# Side-chain replacements in a nanobody against an acyl-CoA thioesterase

An arginine projects from a helix of the target, an acyl-CoA thioesterase from Alphaproteobacteria, and meets the starting nanobody through charge, hydrogen bonding and aromatic packing at once. No experiment stands behind these structures or binding outcomes; all are predictions.

Target sequence: MSEAPVAQFWFAATALPEHIDELGHVNNKVYVAWAEEAGVRHWRAFATPAEQAQYVWVAARFEMDFLRETKLGETLRVETWLGELRGAHFDRHVRILGADGKERARAKTTWALLDAVKRRPARVPIELAERFARTVC

Starting nanobody: EVQLVESGGGLVQPGGSLRLSCAASGFTISSYEMSWVRQAPGKGLEWVSYIFPSYGSTNYADSVKGRFTISRDNSKNTLYLQMNSLRAEDTASYYCARGSFFTIGLDVWGQGTLVTVSS

Predicted complex (target, then binder):
């Protein structure tokens, strides 16, 4: 079995005509957009309404490897999980798999939690961290 | 200044339709994630739908799939929510909100527009 972490959240995506570049493959910017969407969808699935109104996450670092091409019409699985939480920061991992189970792209992003009303850094509350880590899919 | 202004709410009968509009100023909506979020009386916020910029997808809460459609008109810098087959449980204040590439969560909100679905 794979030693890769189990995804805490995932969604399906499809390579559409607007995603395809002049080389006939999914444009690298599309993988970046899917990785961003994974974070947004994960947050929305697990944060309470009060937390969603109170907090915003701001990217401090975005890294992505583009590993394999994706062609028009392919179905992808976009998977994400959190790394360690350290004060107001956490890493998010994303992997984007084709139907063959092979990675098309892989991301590691670093996020800071802000109090959206006061516009200042906030520590990640323990209850939020535990709920955010829970798998829903 | 960045602003979002919703309109189009009102009273509608079950089974009816309504289209909400969200006029944006101070930024170009096609460059941002845009969302509709609702809050039923006495309840918490519920994500209804969102649309990602250029390469991203549209998505819907299970409770509205097949009935609601999010769209944008870039020439008018306006976001829309077409709501069909309305039900009493759709009664809520509906908010338009903006995300951005370097954020998770919504950093700009409109004032909301009330939709009431009642006989």
């Amino acid at each position: 079995m794979s030693e890769a972490p189990v995804a805490q959240f995932w969604f399906a995506a499809t390579a559409l005509p607007e995603h395809i570049d002049e080389l006939g493959h999914v444009n690298n910017k599309v993988y970046v957009a899917w990785a961003e969407e994974a974070g947004v969808r994960h947050w929305r699935a697990f944060a309470t309404p009060a937390e969603q109104a109170q907090y915003v996450w701001v990217a401090a670092r975005f890294e992505m490897d583009f590993l394999r091409e994706t062609k028009l019409g392919e179905t992808l699985r976009v998977e994400t999980w959190l790394g360690e939480l350290r004060g107001a920061h956490f890493d998010r991992h994303v992997r984007i798999l084709g139907a063959d189970g092979k990675e098309r792209a892989r991301a590691k992003t670093t996020w800071a939690l802000l109090d959206a009303v006061k516009r200042r850094p906030a520590r990640v509350p323990i209850e939020l961290a535990e709920r955010f880590a829970r798998t829903v899919c | 200044e960045v602003q979002l202004v919703e309109s189009g709410g009102g009273l509608v009968q079950p089974g009816g339709s309504l289209r909400l509009s969200c006029a944006a100023s101070g930024f170009t909506i096609s460059s941002y994630e845009m969302s509709w979020v609702r809050q039923a009386p006495g309840k918490g916020l519920e994500w209804v739908s969102y649309i990602f910029p250029s390469y991203g997808s549209t998505n819907y809460a299970d409770s509205v799939k097949g009935r609601f459609t999010i769209s944008r008109d870039n020439s008018k810098n306006t976001l829309y929510l077409q709501m069909n087959s309305l039900r009493a449980e759709d009664t809520a204040s509906y908010y338009c909100a903006r995300g951005s590439f370097f954020t998770i969560g919504l950093d700009v909100w409109g004032q909301g527009t009330l939709v009431t679905v009642s006989s």

Numbering runs sequentially along each chain, without an antibody scheme. The arginine is target Arg44, met by binder Glu33, Ser35 and Trp47. The binder's CDR2 loop lies against the same helix, while CDR3 pairs its backbone with target strand residues Trp57 and Ala59.

## Glutamine in place of Glu33, aspartate in place of Tyr50, leucine in place of Asp107

Binder Glu33 forms a salt bridge with target Arg44, Tyr50 hydrogen-bonds to target Arg41, and Asp107 grazes target Arg119. Together, the replacements are predicted to improve binding, and this candidate becomes the working design.

Asp50 takes over the salt bridge, Gln33 only brushes target Val40, and binder Ser35 loses its hydrogen bond. Leu107 packs against target Val56, Ala116 and Arg119, with a backbone hydrogen bond to the last. Binder Phe102 also gains contacts with target Glu36 and Phe62. Added packing with the charge pair preserved may explain the gain, though no replacement is isolated.

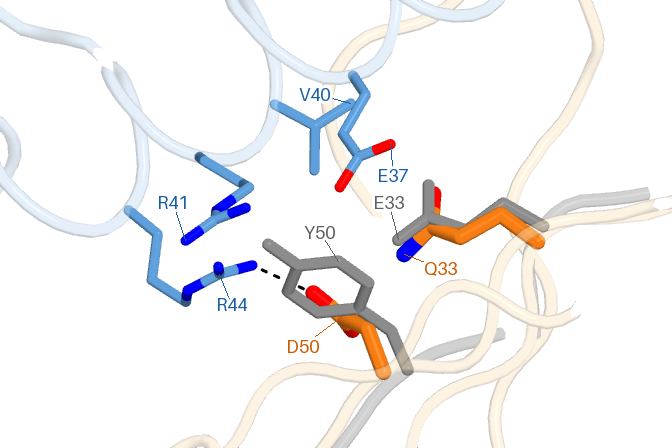
Aspartate in place of Tyr50 and glutamine in place of Glu33, old side chains gray and new orange, with target Glu37, Val40, Arg41 and Arg44 in blue. In every panel, a dashed line is a polar contact in that particular model; a bond that most other predictions lack is treated as absent in the text.

## Tyrosine in place of Phe102, isoleucine in place of Thr103

Binder Phe102 rests against target Val32, Ala59 and Phe62, while Thr103 skims the strand around target Val56. The predicted call on this pair is better, and both carry forward.

Ile103 packs against target Val56. Tyr102 keeps its contacts with target Ala59 but cedes target Val32 and Phe62 to binder Phe101. A nonpolar isoleucine plausibly suits the valine better than threonine does, although the rearranged rings could also contribute.

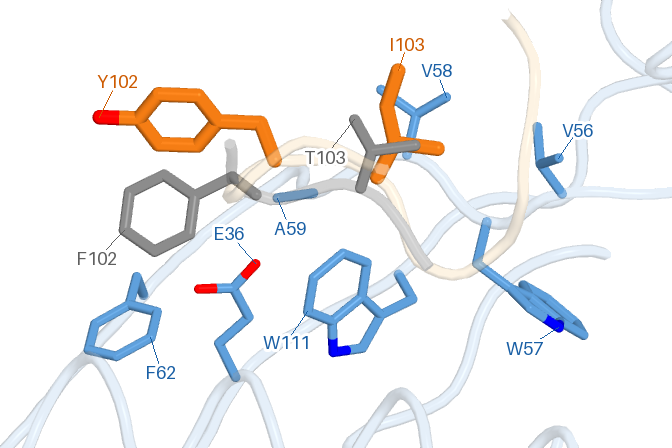
Tyrosine in place of Phe102 and isoleucine in place of Thr103, with target Val56, Ala59 and Phe62.

## Histidine in place of Phe52, glycine in place of Phe101

Binder Phe52 lies on target Glu37 and Val40; Phe101 covers target Val32, Glu36 and Phe62. For this variant, the interface is predicted to bind far worse.

No reliable pose emerges. Glycine removes one ring and histidine makes the other smaller and more polar, so lost packing is a reasonable guess.

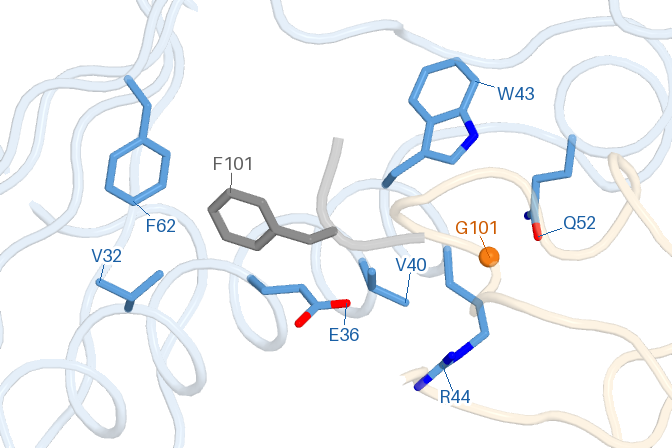
Glycine in place of Phe101, overlaid on the earlier design's pose, with target Val32, Glu36 and Phe62.

## Histidine in place of Ser100, alanine in place of Ile103, glutamine in place of Leu107

Binder Ser100 hardly reaches target Glu36, while Ile103 and Leu107 both contact target Val56. The replacements leave the modelled hold on the target far looser than the working design's.

The binder's placement is uncertain. Shortening one side chain and making another polar may strip the nonpolar cover from that valine, and the histidine could add to the harm.

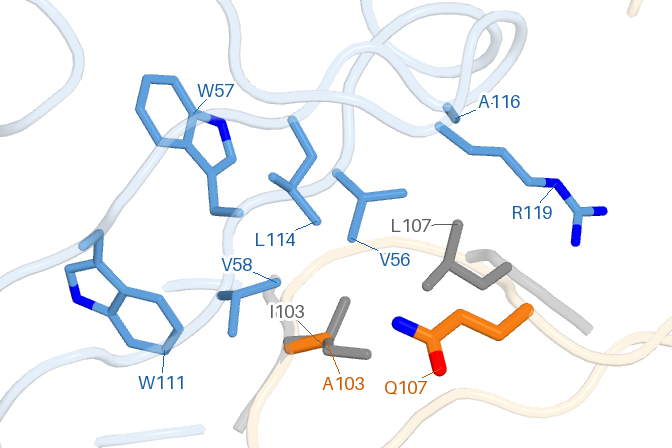
Glutamine in place of Leu107 and alanine in place of Ile103, with target Val56, Ala116 and Arg119.

## Arginine in place of Phe52

Binder Phe52 sits against the target helix at Glu37 and Val40. Carrying arginine there, the binder forms a far weaker predicted interaction than the working design does.

There is no dependable pose, but the loss belongs to this replacement alone. Although target Glu37 offers an opposite charge, target Arg41 and Arg44 are nearby, so repulsion may compound the loss of the ring.

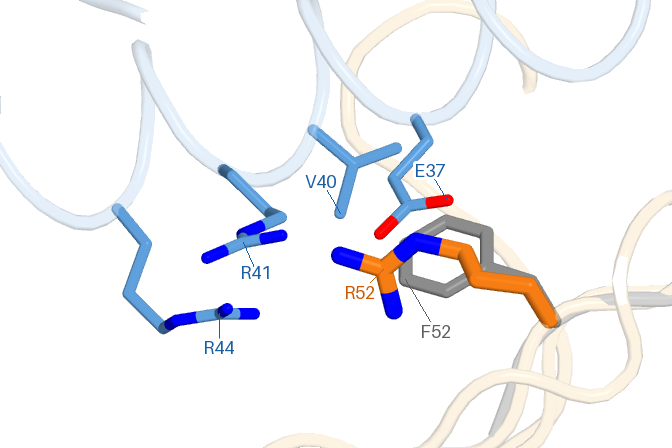
Arginine in place of Phe52, overlaid on the earlier design's pose, with target Glu37, Val40, Arg41 and Arg44.

## Leucine in place of Phe101, isoleucine in place of Leu106

Binder Phe101 covers target Val32, Glu36 and Phe62, and Leu106 brushes target Val56. Predicted affinity for this variant drops sharply.

Ile106 remains marginal, Leu101 only grazes target Glu36, and binder Tyr55 loses contact with target Glu18. The likely cost is leaving the target's Val32 and Phe62 patch without a ring over it.

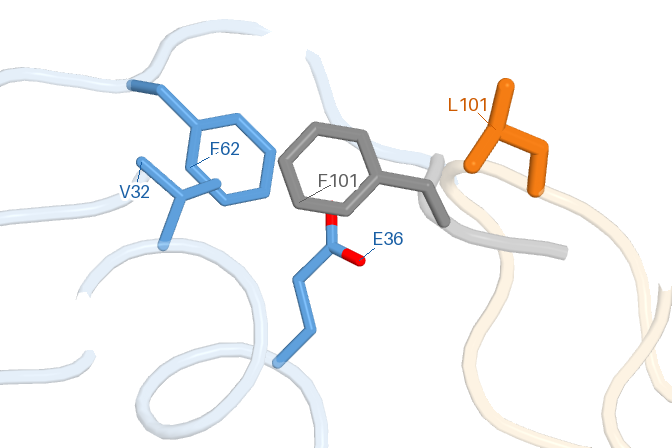
Leucine in place of Phe101, with target Val32, Glu36 and Phe62.

## Tyrosine in place of Phe101, phenylalanine in place of Tyr102

Binder Phe101 occupies that same patch, while Tyr102 packs and pairs backbones with target Ala59. The exchange is predicted to improve binding, and it enters the working design.

Tyr101 scarcely meets the target, but Phe102 now covers target Val32, Glu36, Ala59 and Phe62, keeping the backbone pairing and adding a backbone hydrogen bond to Glu36. Binder Tyr55 trades contacts with target His19 and Val30 for Leu16. The patch seems to accept a phenylalanine from either position, perhaps best from the one also tied to the strand.

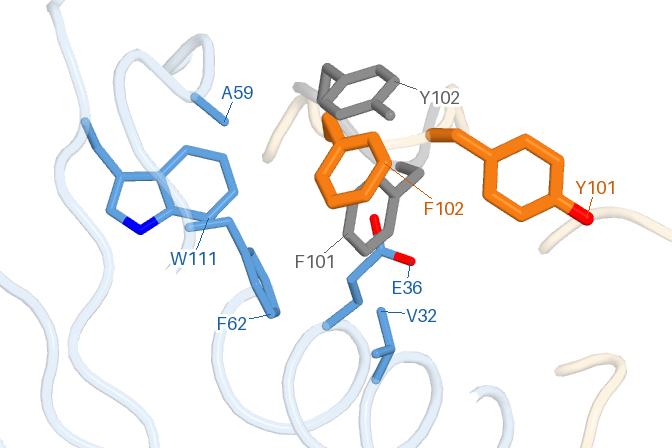
Phenylalanine in place of Tyr102 and tyrosine in place of Phe101, with target Val32, Glu36, Ala59 and Phe62.

## Asparagine in place of Asp50 and of Ser57, isoleucine in place of Leu107

Binder Asp50 pairs with target Arg44, Ser57 hydrogen-bonds to target Glu37, and Leu107 lies against target Val56, Ala116 and Arg119. The computed call is far worse.

No trustworthy pose results. Neutralizing the arginine's partner is a plausible cause, but it cannot be separated from the other replacements.

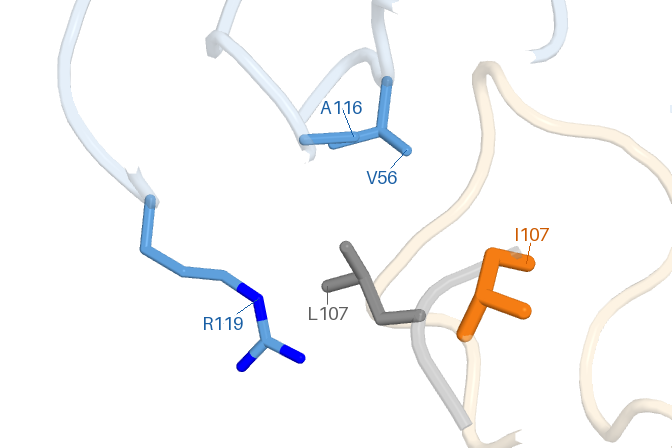
Isoleucine in place of Leu107, overlaid on the earlier design's pose, with target Val56, Ala116 and Arg119.

## Tryptophan in place of Tyr55, valine in place of Ile104, asparagine in place of Leu107

Binder Tyr55 touches target Leu16, Ile104 nestles among target Gly39, Trp43, Trp57 and Trp111, and Leu107 spans target Val56, Ala116 and Arg119. This variant's interface is expected to bind much worse.

Its geometry is unresolved. Valine may underfill the tryptophan-lined pocket, and asparagine may suit leucine's largely nonpolar surroundings poorly.

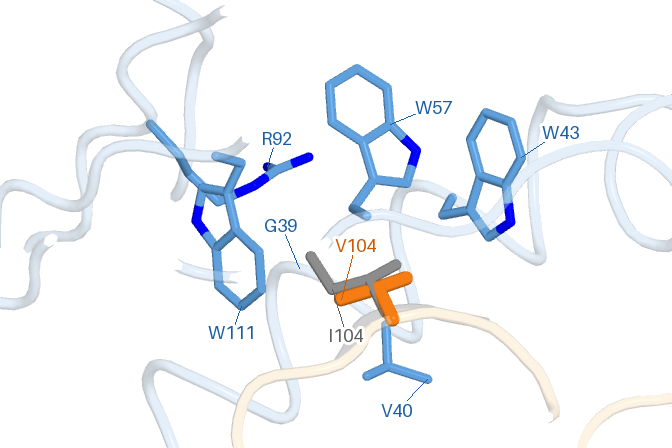
Valine in place of Ile104, with target Gly39, Trp43, Trp57 and Trp111.

## Phenylalanine in place of Tyr55, proline in place of Ile104

Binder Tyr55 rests on target Leu16, and Ile104 both fills its pocket and pairs backbones with target Trp57. These replacements leave the predicted hold much looser.

The complex cannot be placed with confidence. Proline lacks an amide hydrogen and restricts the backbone, so it could disrupt the strand pairing; the missing hydroxyl at binder position 55 is not tested alone.

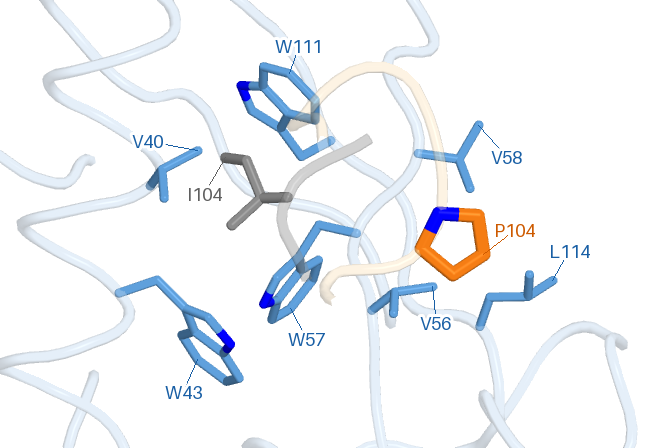
Proline in place of Ile104, overlaid on the earlier design's pose, with target Trp43, Trp57 and Trp111.

## Tryptophan in place of Ser54, leucine in place of Tyr55, phenylalanine in place of Leu106

Binder Ser54 has a backbone hydrogen bond with target His19, Tyr55 meets target Leu16, and Leu106 skims target Val56. With these replacements, the modelled interaction is far weaker than the working design's.

Trp54 loses the hydrogen bond and merely brushes target Glu18, His19, Lys29 and Ala33. Leu55 packs against target His19, and Phe106 stays peripheral. The added bulk seems to buy little, though the contacts do not fully explain so large a loss.

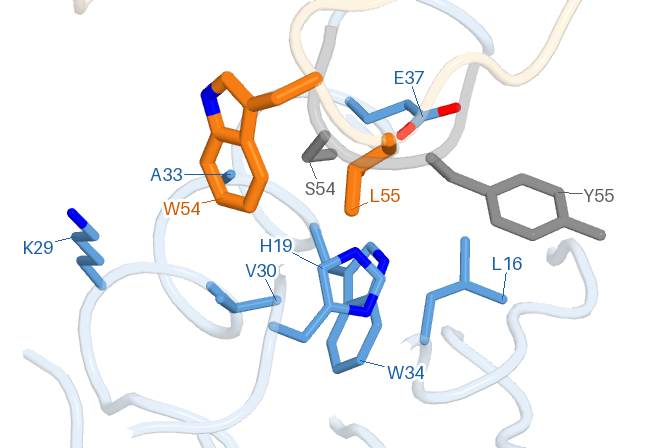
Leucine in place of Tyr55 and tryptophan in place of Ser54, with target Leu16, His19, Lys29 and Ala33.

## Lysine in place of Pro53

Binder Pro53, in CDR2, makes no consistent target contact. Predicted affinity for the lysine variant goes up, and it becomes the working design.

Lys53 forms a salt bridge with target Glu36. Binder Ser35 regains its bond to target Arg44, and Thr58 gains a backbone hydrogen bond to target Arg41, while Tyr55 leaves target Leu16. This isolated gain likely comes from the new charge pair, possibly helped by a freer backbone.

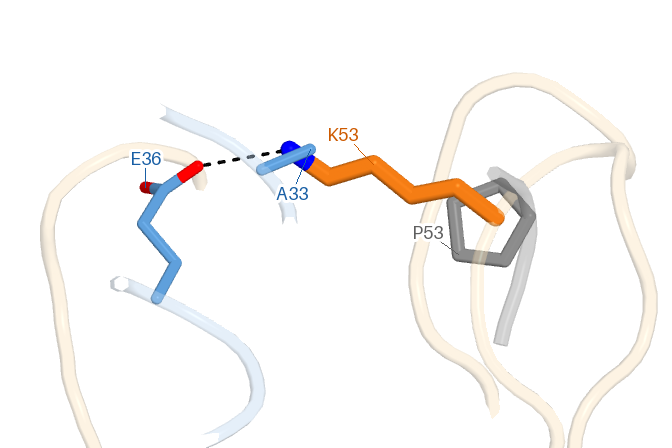
Lysine in place of Pro53, with target Ala33 and Glu36.

## Tyrosine in place of Asp50, phenylalanine in place of Tyr101, valine in place of Ile103

Binder Asp50 bridges to target Arg44, Tyr101 grazes target Glu36, and Ile103 leans on target Val56. The combination is expected to impair binding severely.

No credible pose is available. With glutamine at binder position 33, removing Asp50 leaves neither position able to offer the arginine an acid, which may account for the loss.

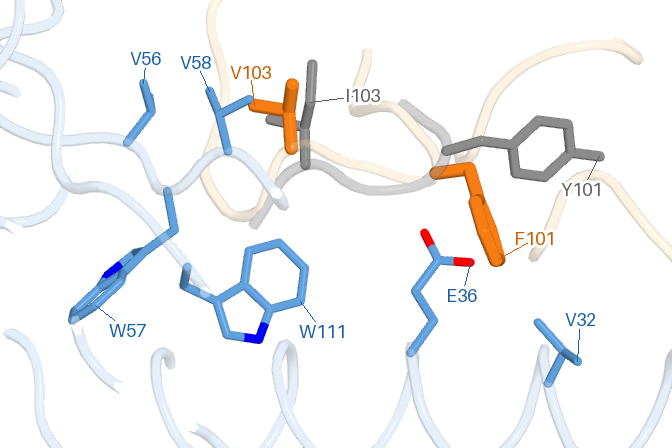
Valine in place of Ile103 and phenylalanine in place of Tyr101, with target Val32, Glu36 and Val56.

## Isoleucine in place of Thr58, glycine in place of Leu107

Binder Thr58 and Leu107 make backbone hydrogen bonds with target Arg41 and Arg119 respectively, and Leu107 also covers target Val56. The predicted call is much worse.

Neither new residue keeps a steady contact, and binder Ser35 and Asn59 let go of target Arg44 and Arg41. Both the helix and strand sides appear to loosen, so either replacement could be responsible.

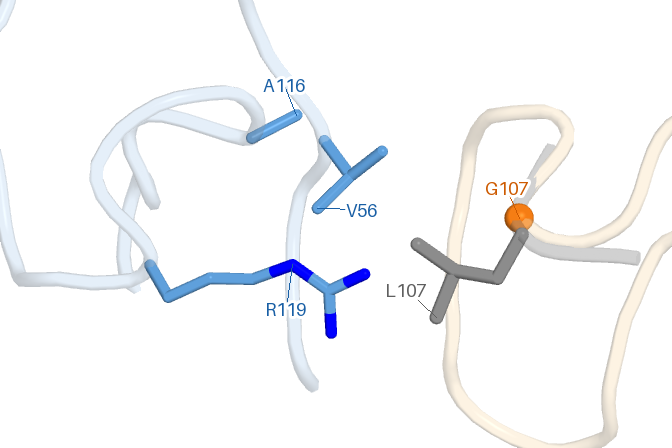
Glycine in place of Leu107, with target Val56, Ala116 and Arg119.

## Tyrosine in place of Asp50, valine in place of Ile103

Binder Asp50 pairs with target Arg44, and Ile103 contacts target Val56. For this candidate, the interface is computed to bind far worse.

Val103 still reaches that valine, while Tyr50 packs against and hydrogen-bonds to target Glu37. Binder Phe52 trades target Val40 and Arg41 for Ala33. Target Arg44 loses both its salt bridge and its bond from binder Ser35, which suggests that position 50 is the larger cost.

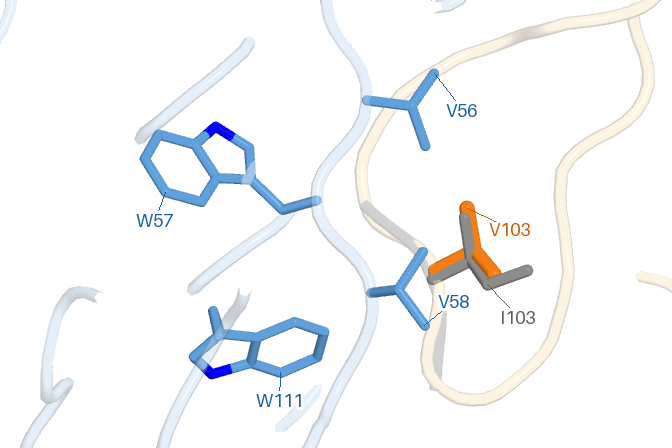
Valine in place of Ile103, with target Val56, Trp57, Val58 and Trp111.

## The resulting design and what the target favors

The best design is the candidate that introduces lysine in place of Pro53. It differs from the start by Gln33, Asp50, Lys53, Tyr101, Ile103 and Leu107, and it is predicted to bind far better, with a confidently modelled interface.

Final nanobody: EVQLVESGGGLVQPGGSLRLSCAASGFTISSYQMSWVRQAPGKGLEWVSDIFKSYGSTNYADSVKGRFTISRDNSKNTLYLQMNSLRAEDTASYYCARGSYFIIGLLVWGQGTLVTVSS

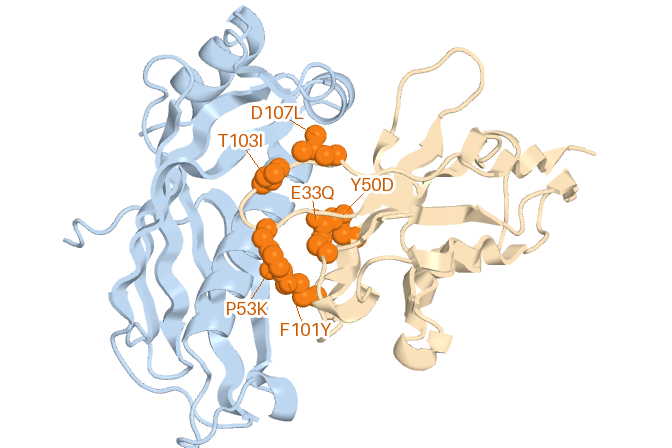
The whole final complex, target pale blue and binder pale orange, with side chains that differ from the start as orange spheres.

Along the target helix, the predictions favor complementary charges around an aromatic ring: binder Asp50 for target Arg44, Lys53 for target Glu36, and Phe52 against target Glu37, Val40 and Arg41.

Along the strand, they favor a nonpolar CDR3 with its backbone pairing intact. Binder Phe102 covers target Val32 and Phe62, Ile104 fills the tryptophan pocket, and Ile103 and Leu107 cover target Val56.

The predictions disfavor arginine at binder position 52, leaving target Arg44 without an acidic partner, uncovering target Val32 and Phe62, and small, polar or proline substitutes at the nonpolar CDR3 contacts. Only positions 52 and 53 are changed singly, so the other preferences are inferred from grouped replacements and modelled contacts.